# Side-chain changes in a nanobody directed at a peptidyl-prolyl isomerase

A site that mixes exposed hydrophobic side chains with charges and backbone amides poses a chemical problem: a binder must cover the former while compensating the latter for the water they lose. Here that site belonged to a peptidyl-prolyl cis-trans isomerase from Candidatus Pacearchaeota, possibly a single domain, and the binder was a nanobody. All structures and binding effects below were computed, not measured.

Target sequence: MAETVKKNDFIEINFTGKIKDGKIFDTTVKEMAEKEKLESQHKFEPFRLCVGQEMIISGVDSSFIGKKANEEYNIEVSPEKGFGKRNPNMMKIVSLNYFKQQNIMPQPGMYFNINNVLARIASVSGGRVILDFNNPLSGKNLVYDIKIRKLIMDVKEKAEILTEYFLGLPEDKFKIELNEKNISVSMETEMNEKLKKVLKEKIKEILNFDVVFEIEKSKREEK

Starting nanobody: QVQLVESGGGLVQAGGSLRLSCAASGRYSIILIMGWFRQAPGKERDIVAAILYGEGSTYYADSVKGRFTISRDNAKNTVYLQMNSLKPEDTAVYYCNADTFNPRTGRFSQSWGQGTQVTVSS

This is the structural model for those sequences.
Amino acid sequence: MAETVKKNDFIEINFTGKIKDGKIFDTTVKEMAEKEKLESQHKFEPFRLCVGQEMIISGVDSSFIGKKANEEYNIEVSPEKGFGKRNPNMMKIVSLNYFKQQNIMPQPGMYFNINNVLARIASVSGGRVILDFNNPLSGKNLVYDIKIRKLIMDVKEKAEILTEYFLGLPEDKFKIELNEKNISVSMETEMNEKLKKVLKEKIKEILNFDVVFEIEKSKREEK
Amino acid sequence: QVQLVESGGGLVQAGGSLRLSCAASGRYSIILIMGWFRQAPGKERDIVAAILYGEGSTYYADSVKGRFTISRDNAKNTVYLQMNSLKPEDTAVYYCNADTFNPRTGRFSQSWGQGTQVTVSS
Repeated sequence: MAETVKKNDFIEINFTGKIKDGKIFDTTVKEMAEKEKLESQHKFEPFRLCVGQEMIISGVDSSFIGKKANEEYNIEVSPEKGFGKRNPNMMKIVSLNYFKQQNIMPQPGMYFNINNVLARIASVSGGRVILDFNNPLSGKNLVYDIKIRKLIMDVKEKAEILTEYFLGLPEDKFKIELNEKNISVSMETEMNEKLKKVLKEKIKEILNFDVVFEIEKSKREEK
Repeated sequence: QVQLVESGGGLVQAGGSLRLSCAASGRYSIILIMGWFRQAPGKERDIVAAILYGEGSTYYADSVKGRFTISRDNAKNTVYLQMNSLKPEDTAVYYCNADTFNPRTGRFSQSWGQGTQVTVSS
């Protein structure tokens, strides 16, 4: 029998998250998405993550501790451990003229990027538009159904999970190679030095490997 | 964390048309807004058009209104910019942009494509 899940273990999970007494907002399970008519912008697949690294909201992340492979369970997550409490100071009033000058008819529920900050229209009344800069799931109690499918033991797979998360690159945009104490991360594009430093530190802390970054030649090198 | 790949740029005579495409791919992120920006030499990057996911409202800069049309194909996660009645002033590198939300982490992010050149000769 596998031991219990601990911080910095790597796991593969299936889950469905919903607003309490409301609709699902995320699932790894295709059949659940189809049943609940959740539109898909990507393929549904099990989620791989490193426990305790904030790769999922804290209420779910902390729930893994002490669980075992193949364990299924249900949790309720408060706003503090979910997407946060609503902050009324993140509500702003903007003149309807701002939108009219851009030939936009604002309606509640719309999203806009304003000065590189995403906002949702909360209401439109009396020549005023109330903008909500809160996370759209903030203030909600959440319910998750979770299954821990397995613990991930392969060091290359662990490095891939960390690299994808901390560099923000999909798996087809980098390559991992292992040797005794080094992980080689090969990429097509130079990455921000801060991001590389963070990844290097995390891989050393979690996996006890040193990291070497390499730049592959552009796609043109395939010829 | 969304990858954006533009296509469809090129050289065209004034009065002509081009159709730009932007294919989005990625994991876990929900697209909230997609749009097009452009940058002419020596100028800042300016918004051209955007489409809001959900009810599908669109936005156009005054300089392109009536000539450009933004649309999307949700089945392919692809956004199009149909550019008609092109003028030399439309010459620029056109960038696809997406605003996304990751429901696993609660994070908002912006992604940009590499850009595609549109050149309109007089």

Numbering runs sequentially along each chain and follows no antibody scheme. Each step altered the current lead, initially the starting nanobody, and was compared with it.

## Step 1: E to M at position 55

The binder's E55, in CDR2, only grazed the target's M110. Methionine was predicted to be neutral, and the lead stood. It rested against the target's G109, apparently too marginal a contact to matter.

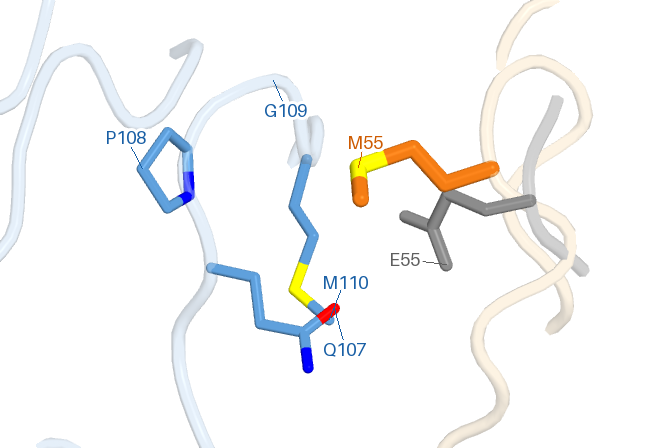
E to M at position 55 near target Q107, P108, G109 and M110, with the old side chain gray, the new one orange and target residues blue. The close-ups each come from a single predicted structure, whose polar contacts are dashed; the text goes by what most predictions agree on, which may be fewer bonds.

## Step 2: G to Y at position 26, L to P at position 32

In CDR1, G26 brushed the target's H42, while L32 lay against target Y111 and L118. The pair was predicted to be deleterious and was dropped. The new tyrosine packed on target Q41 and H42 and hydrogen-bonded to their backbone, but proline scarcely reached L118, and binder F101 left target P136. Lost hydrophobic cover may have outweighed the polar gains.

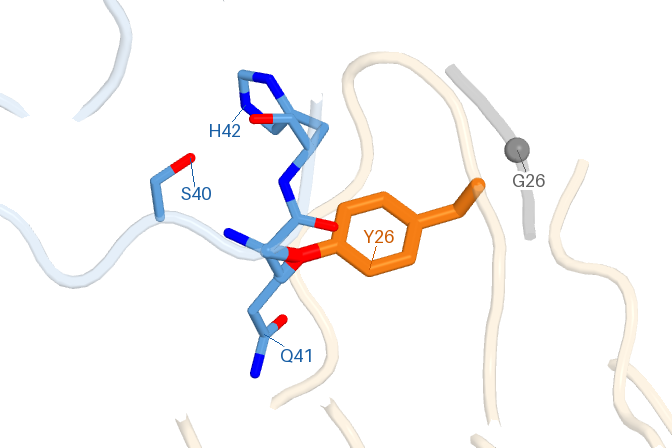
G to Y at position 26 near target S40, Q41 and H42.

## Step 3: Y to Q at position 59

Y59 of CDR2 leaned on the target's Q102 and I104. The prediction for glutamine was neutral, so tyrosine stayed. Glutamine kept the I104 contact and hydrogen-bonded to Q102, plausibly an even trade for the ring.

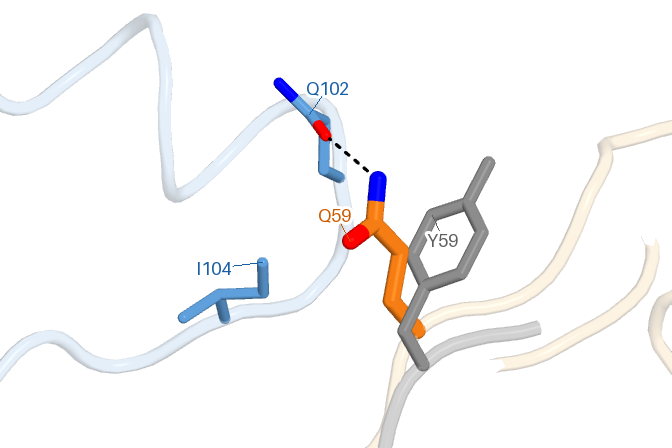
Y to Q at position 59 near target Q102 and I104.

## Step 4: G to Y at position 106

G106 of CDR3 made a backbone hydrogen bond to the target's N135. Tyrosine was predicted to be strongly deleterious and was discarded. No reliable binding arrangement emerged; the loop probably needed glycine's small size or backbone freedom.

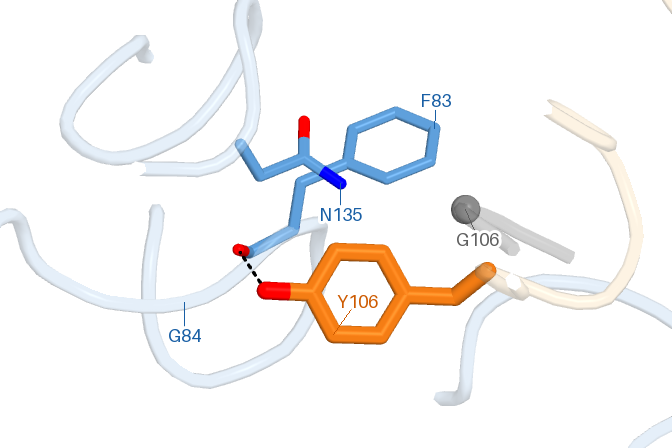
G to Y at position 106 near target F83, G84 and N135.

## Step 5: L to F at position 32, Y to F at position 53, R to L at position 104

L32 covered target Y111 and L118, and Y53 in CDR2 hardly met target Q41. R104 in CDR3 packed on the target's F15, D26 and F47, formed a salt bridge with D26, and hydrogen-bonded backbone to backbone with target I57. The set was predicted to be severely deleterious and went no further. The complex could not be modelled with confidence, and losing arginine's many contacts was a plausible but unisolated cause.

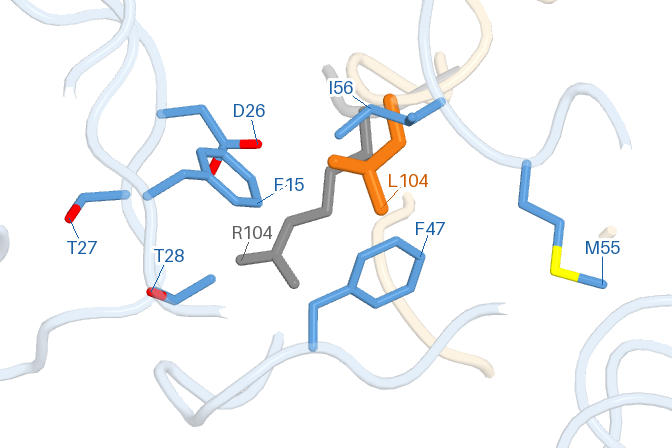
R to L at position 104 near target F15, D26, T27, T28, F47, M55 and I56.

## Step 6: I to V at position 31

I31 of CDR1 touched the target's Q41 and hydrogen-bonded to it through the binder backbone. Valine, predicted to be neutral, was not adopted. The bond survived while the packing disappeared, suggesting that the extra carbon contributed little.

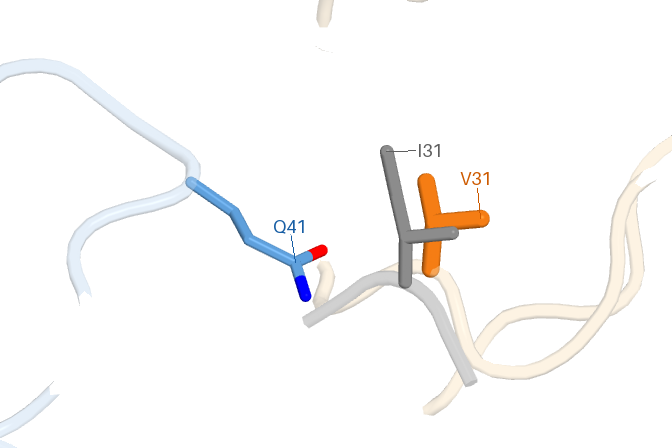
I to V at position 31 near target Q41.

## Step 7: L to D at position 52, D to H at position 99, F to L at position 108

L52 in CDR2 lay along the target's M110, Y111 and F112. In CDR3, D99 contacted target L118 and hydrogen-bonded to N113, while F108 covered target L118, N135 and P136. Together the changes were predicted to be beneficial and became the current lead.

D52 kept M110 and gained a hydrogen bond to the Y111 backbone, H99 retained L118, and L108 retained P136. Binder S57 and Y59 also settled onto M110. Satisfying a backbone group and removing a charge beside L118 may both have helped, though neither was tested alone.

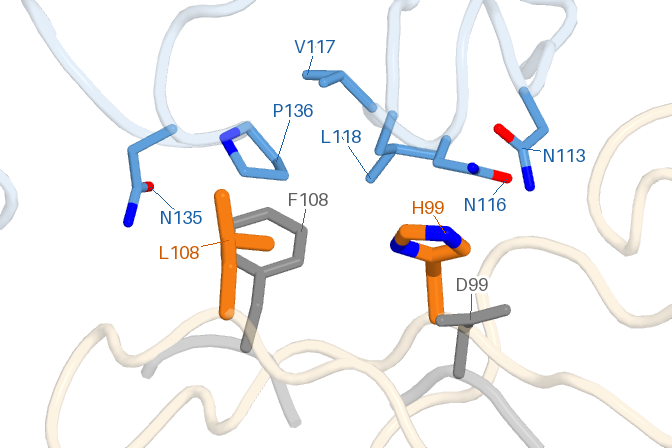
D to H at position 99 and F to L at position 108 near target N113, N116, V117, L118, N135 and P136.

## Step 8: S to Y at position 57, Y to T at position 59

In CDR2, S57 touched the target's M110; Y59 now spanned target I104, M110 and F112 and hydrogen-bonded to the N113 backbone. A neutral prediction left the lead in place. Y57 added target Q107, but T59 made only glancing contact and binder D52 lost its hold on M110 and Y111, so gains and losses seemingly cancelled.

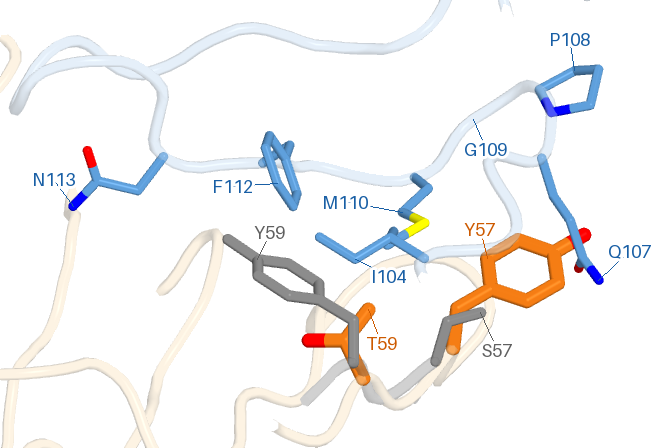
S to Y at position 57 and Y to T at position 59 near target I104, Q107, M110, F112 and N113.

## Step 9: H to Y at position 99, G to F at position 106

H99 rested on the target's L118, and G106 still bonded to target N135. This combination was predicted to be strongly deleterious and was rejected. No trustworthy complex was obtained. As in step 4, a ring replacing glycine could have sufficed, leaving the effect of Y99 unknown.

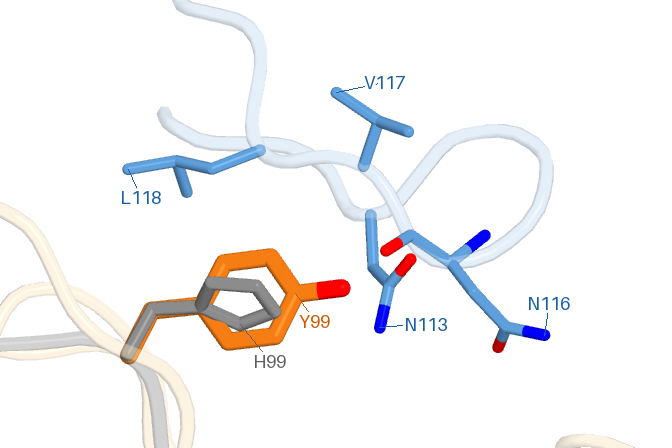
H to Y at position 99, laid onto the earlier design's pose, near target N113, N116, V117 and L118.

## Step 10: I to L at position 33, S to Y at position 109

I33 of CDR1 packed against the target's Y111 and F112, whereas S109 of CDR3 had no stable partner. Predicted to be beneficial, both changes entered the lead. Leucine extended the contact to target N113 and L118, perhaps because it branches farther from the backbone. Y109 also lacked a stable partner, but an indirect contribution could not be excluded.

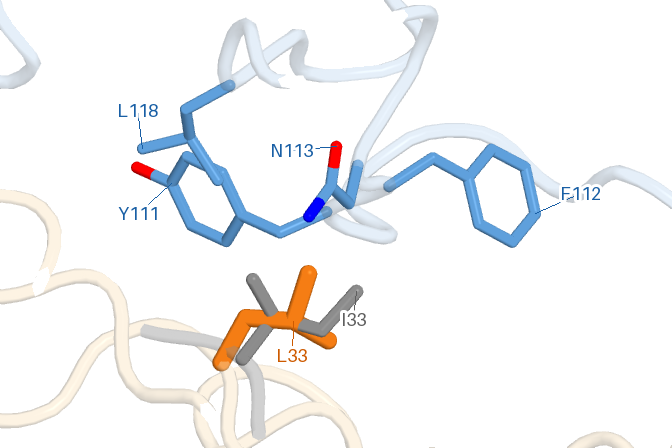
I to L at position 33 near target Y111, F112, N113 and L118.

## Step 11: L to I at position 33, F to Y at position 101, R to S at position 104

L33 covered the target patch just described, and F101 of CDR3 nestled among target F83, N135, P136 and L137. R104 held target F15, D26, F47 and I57, and now hydrogen-bonded to H42. The three changes were predicted to be severely deleterious and were set aside. The binder's placement became uncertain. Because I33 had been tolerated earlier, the likelier causes were the missing arginine or a hydroxyl added in largely hydrophobic surroundings.

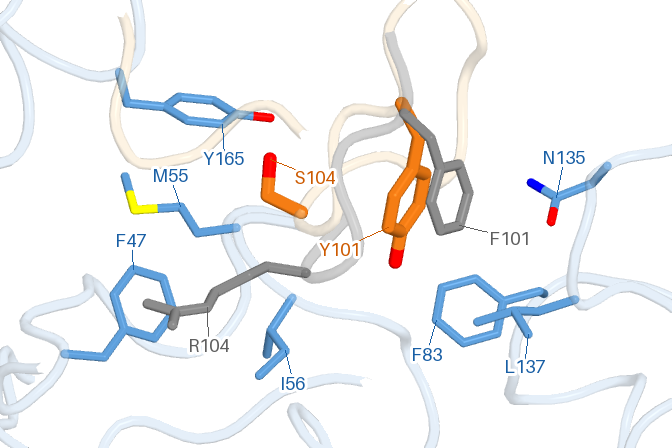
R to S at position 104 and F to Y at position 101, laid onto the earlier design's pose, near target F47, M55, I56, F83, N135 and L137.

## Step 12: L to F at position 32, R to L at position 104

L32 again started on target Y111 and L118, with R104 bridged to target D26. The prediction was strongly deleterious, and the lead was kept. The binder shifted, and F32 moved to target P136. L104 preserved packing on target F15 and F47 and the I57 backbone bond, but could not pair with D26. Either the missing charge or the bulkier F32 may have displaced the binder.

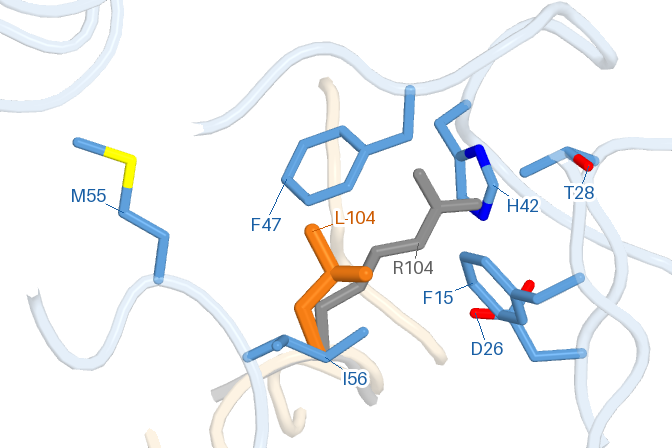
R to L at position 104 near target F15, D26, T28, H42, F47, M55 and I56.

## Step 13: L to Y at position 33, S to I at position 57, Q to N at position 110

L33 touched target Y111, F112, N113 and L118; S57 touched target M110; and Q110 of CDR3 skimmed target N113 and N116. The trio was predicted to be beneficial and was carried forward.

Y33 kept all its partners except F112, and I57 packed on both target Q107 and M110. The shorter binder N110 hydrogen-bonded to the side chain and backbone of N116. Better hydrophobic cover and a well-placed amide offered plausible, inseparable explanations.

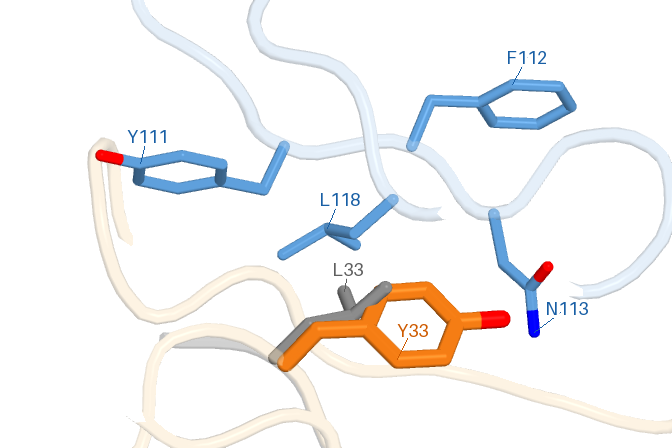
L to Y at position 33 near target Y111, F112, N113 and L118.

## Step 14: E to V at position 55

By now, binder E55 lay against the target's G109 and M110. Valine was predicted to be beneficial and joined the lead. It touched the same residues, while binder Y28 lost a backbone bond to target H42, so contacts alone did not explain the gain. A compact nonpolar group probably suited this spot better than a carboxylate; the neutral methionine of step 1 was longer and had different neighbours.

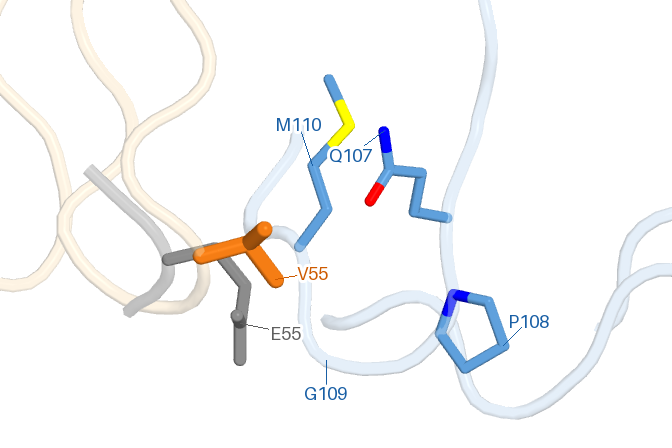
E to V at position 55 near target Q107, P108, G109 and M110.

## Step 15: Y to K at position 28, D to P at position 52, R to L at position 104

Y28 of CDR1 covered target H42 and F47, D52 packed on target M110 and Y111 and bonded to the latter's backbone, and R104 paired with target D26. These changes were predicted to be strongly deleterious and were not retained. K28 kept only H42, P52 had no lasting contact, and L104 again lacked the salt bridge. Each loss could have contributed.

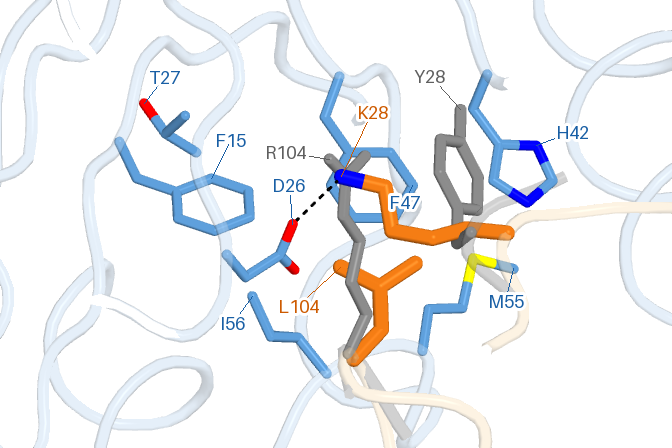
R to L at position 104 and Y to K at position 28 near target F15, D26, T27, H42, F47, M55 and I56.

## The accumulated changes

The best design came from step 14 and combined Y33, D52, V55, I57, H99, L108, Y109 and N110. Its changes were collectively predicted to be strongly beneficial relative to the start, and its interface was modelled with confidence.

Final nanobody: QVQLVESGGGLVQAGGSLRLSCAASGRYSIILYMGWFRQAPGKERDIVAAIDYGVGITYYADSVKGRFTISRDNAKNTVYLQMNSLKPEDTAVYYCNAHTFNPRTGRLYNSWGQGTQVTVSS

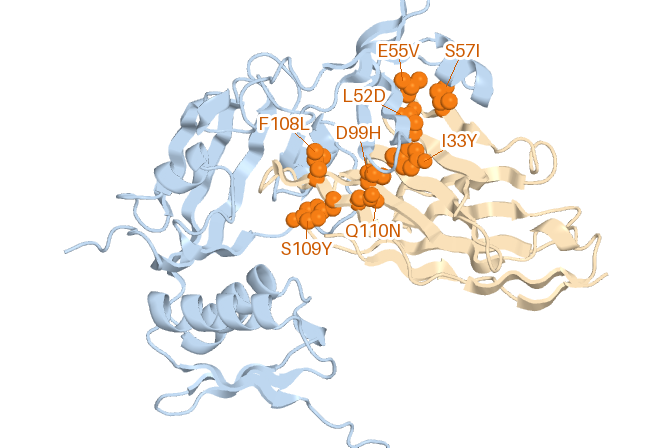
The whole final complex, with the target pale blue, the binder pale orange and side chains that differ from the start as orange spheres.

## What the target asks of a binder

The predictions favored a CDR3 with glycine at 106 beside target N135, phenylalanine at 101 against target F83, P136 and L137, and arginine at 104, whose stem could cover target F15 and F47 while its charge met D26. Binder R27 paired with target E45 and E164 but was never varied.

Along the target's stretch from G109 to L118, they favored hydrophobic cover from binder L32, Y33, V55 and I57, with hydrogen bonds from D52 to the Y111 backbone and from N110 to N116. Positions 31 and 59 tolerated some variation.

The clearest change to avoid was an aromatic residue at 106. Every design that replaced R104 or L32 was also predicted to fare worse, although those changes always accompanied others.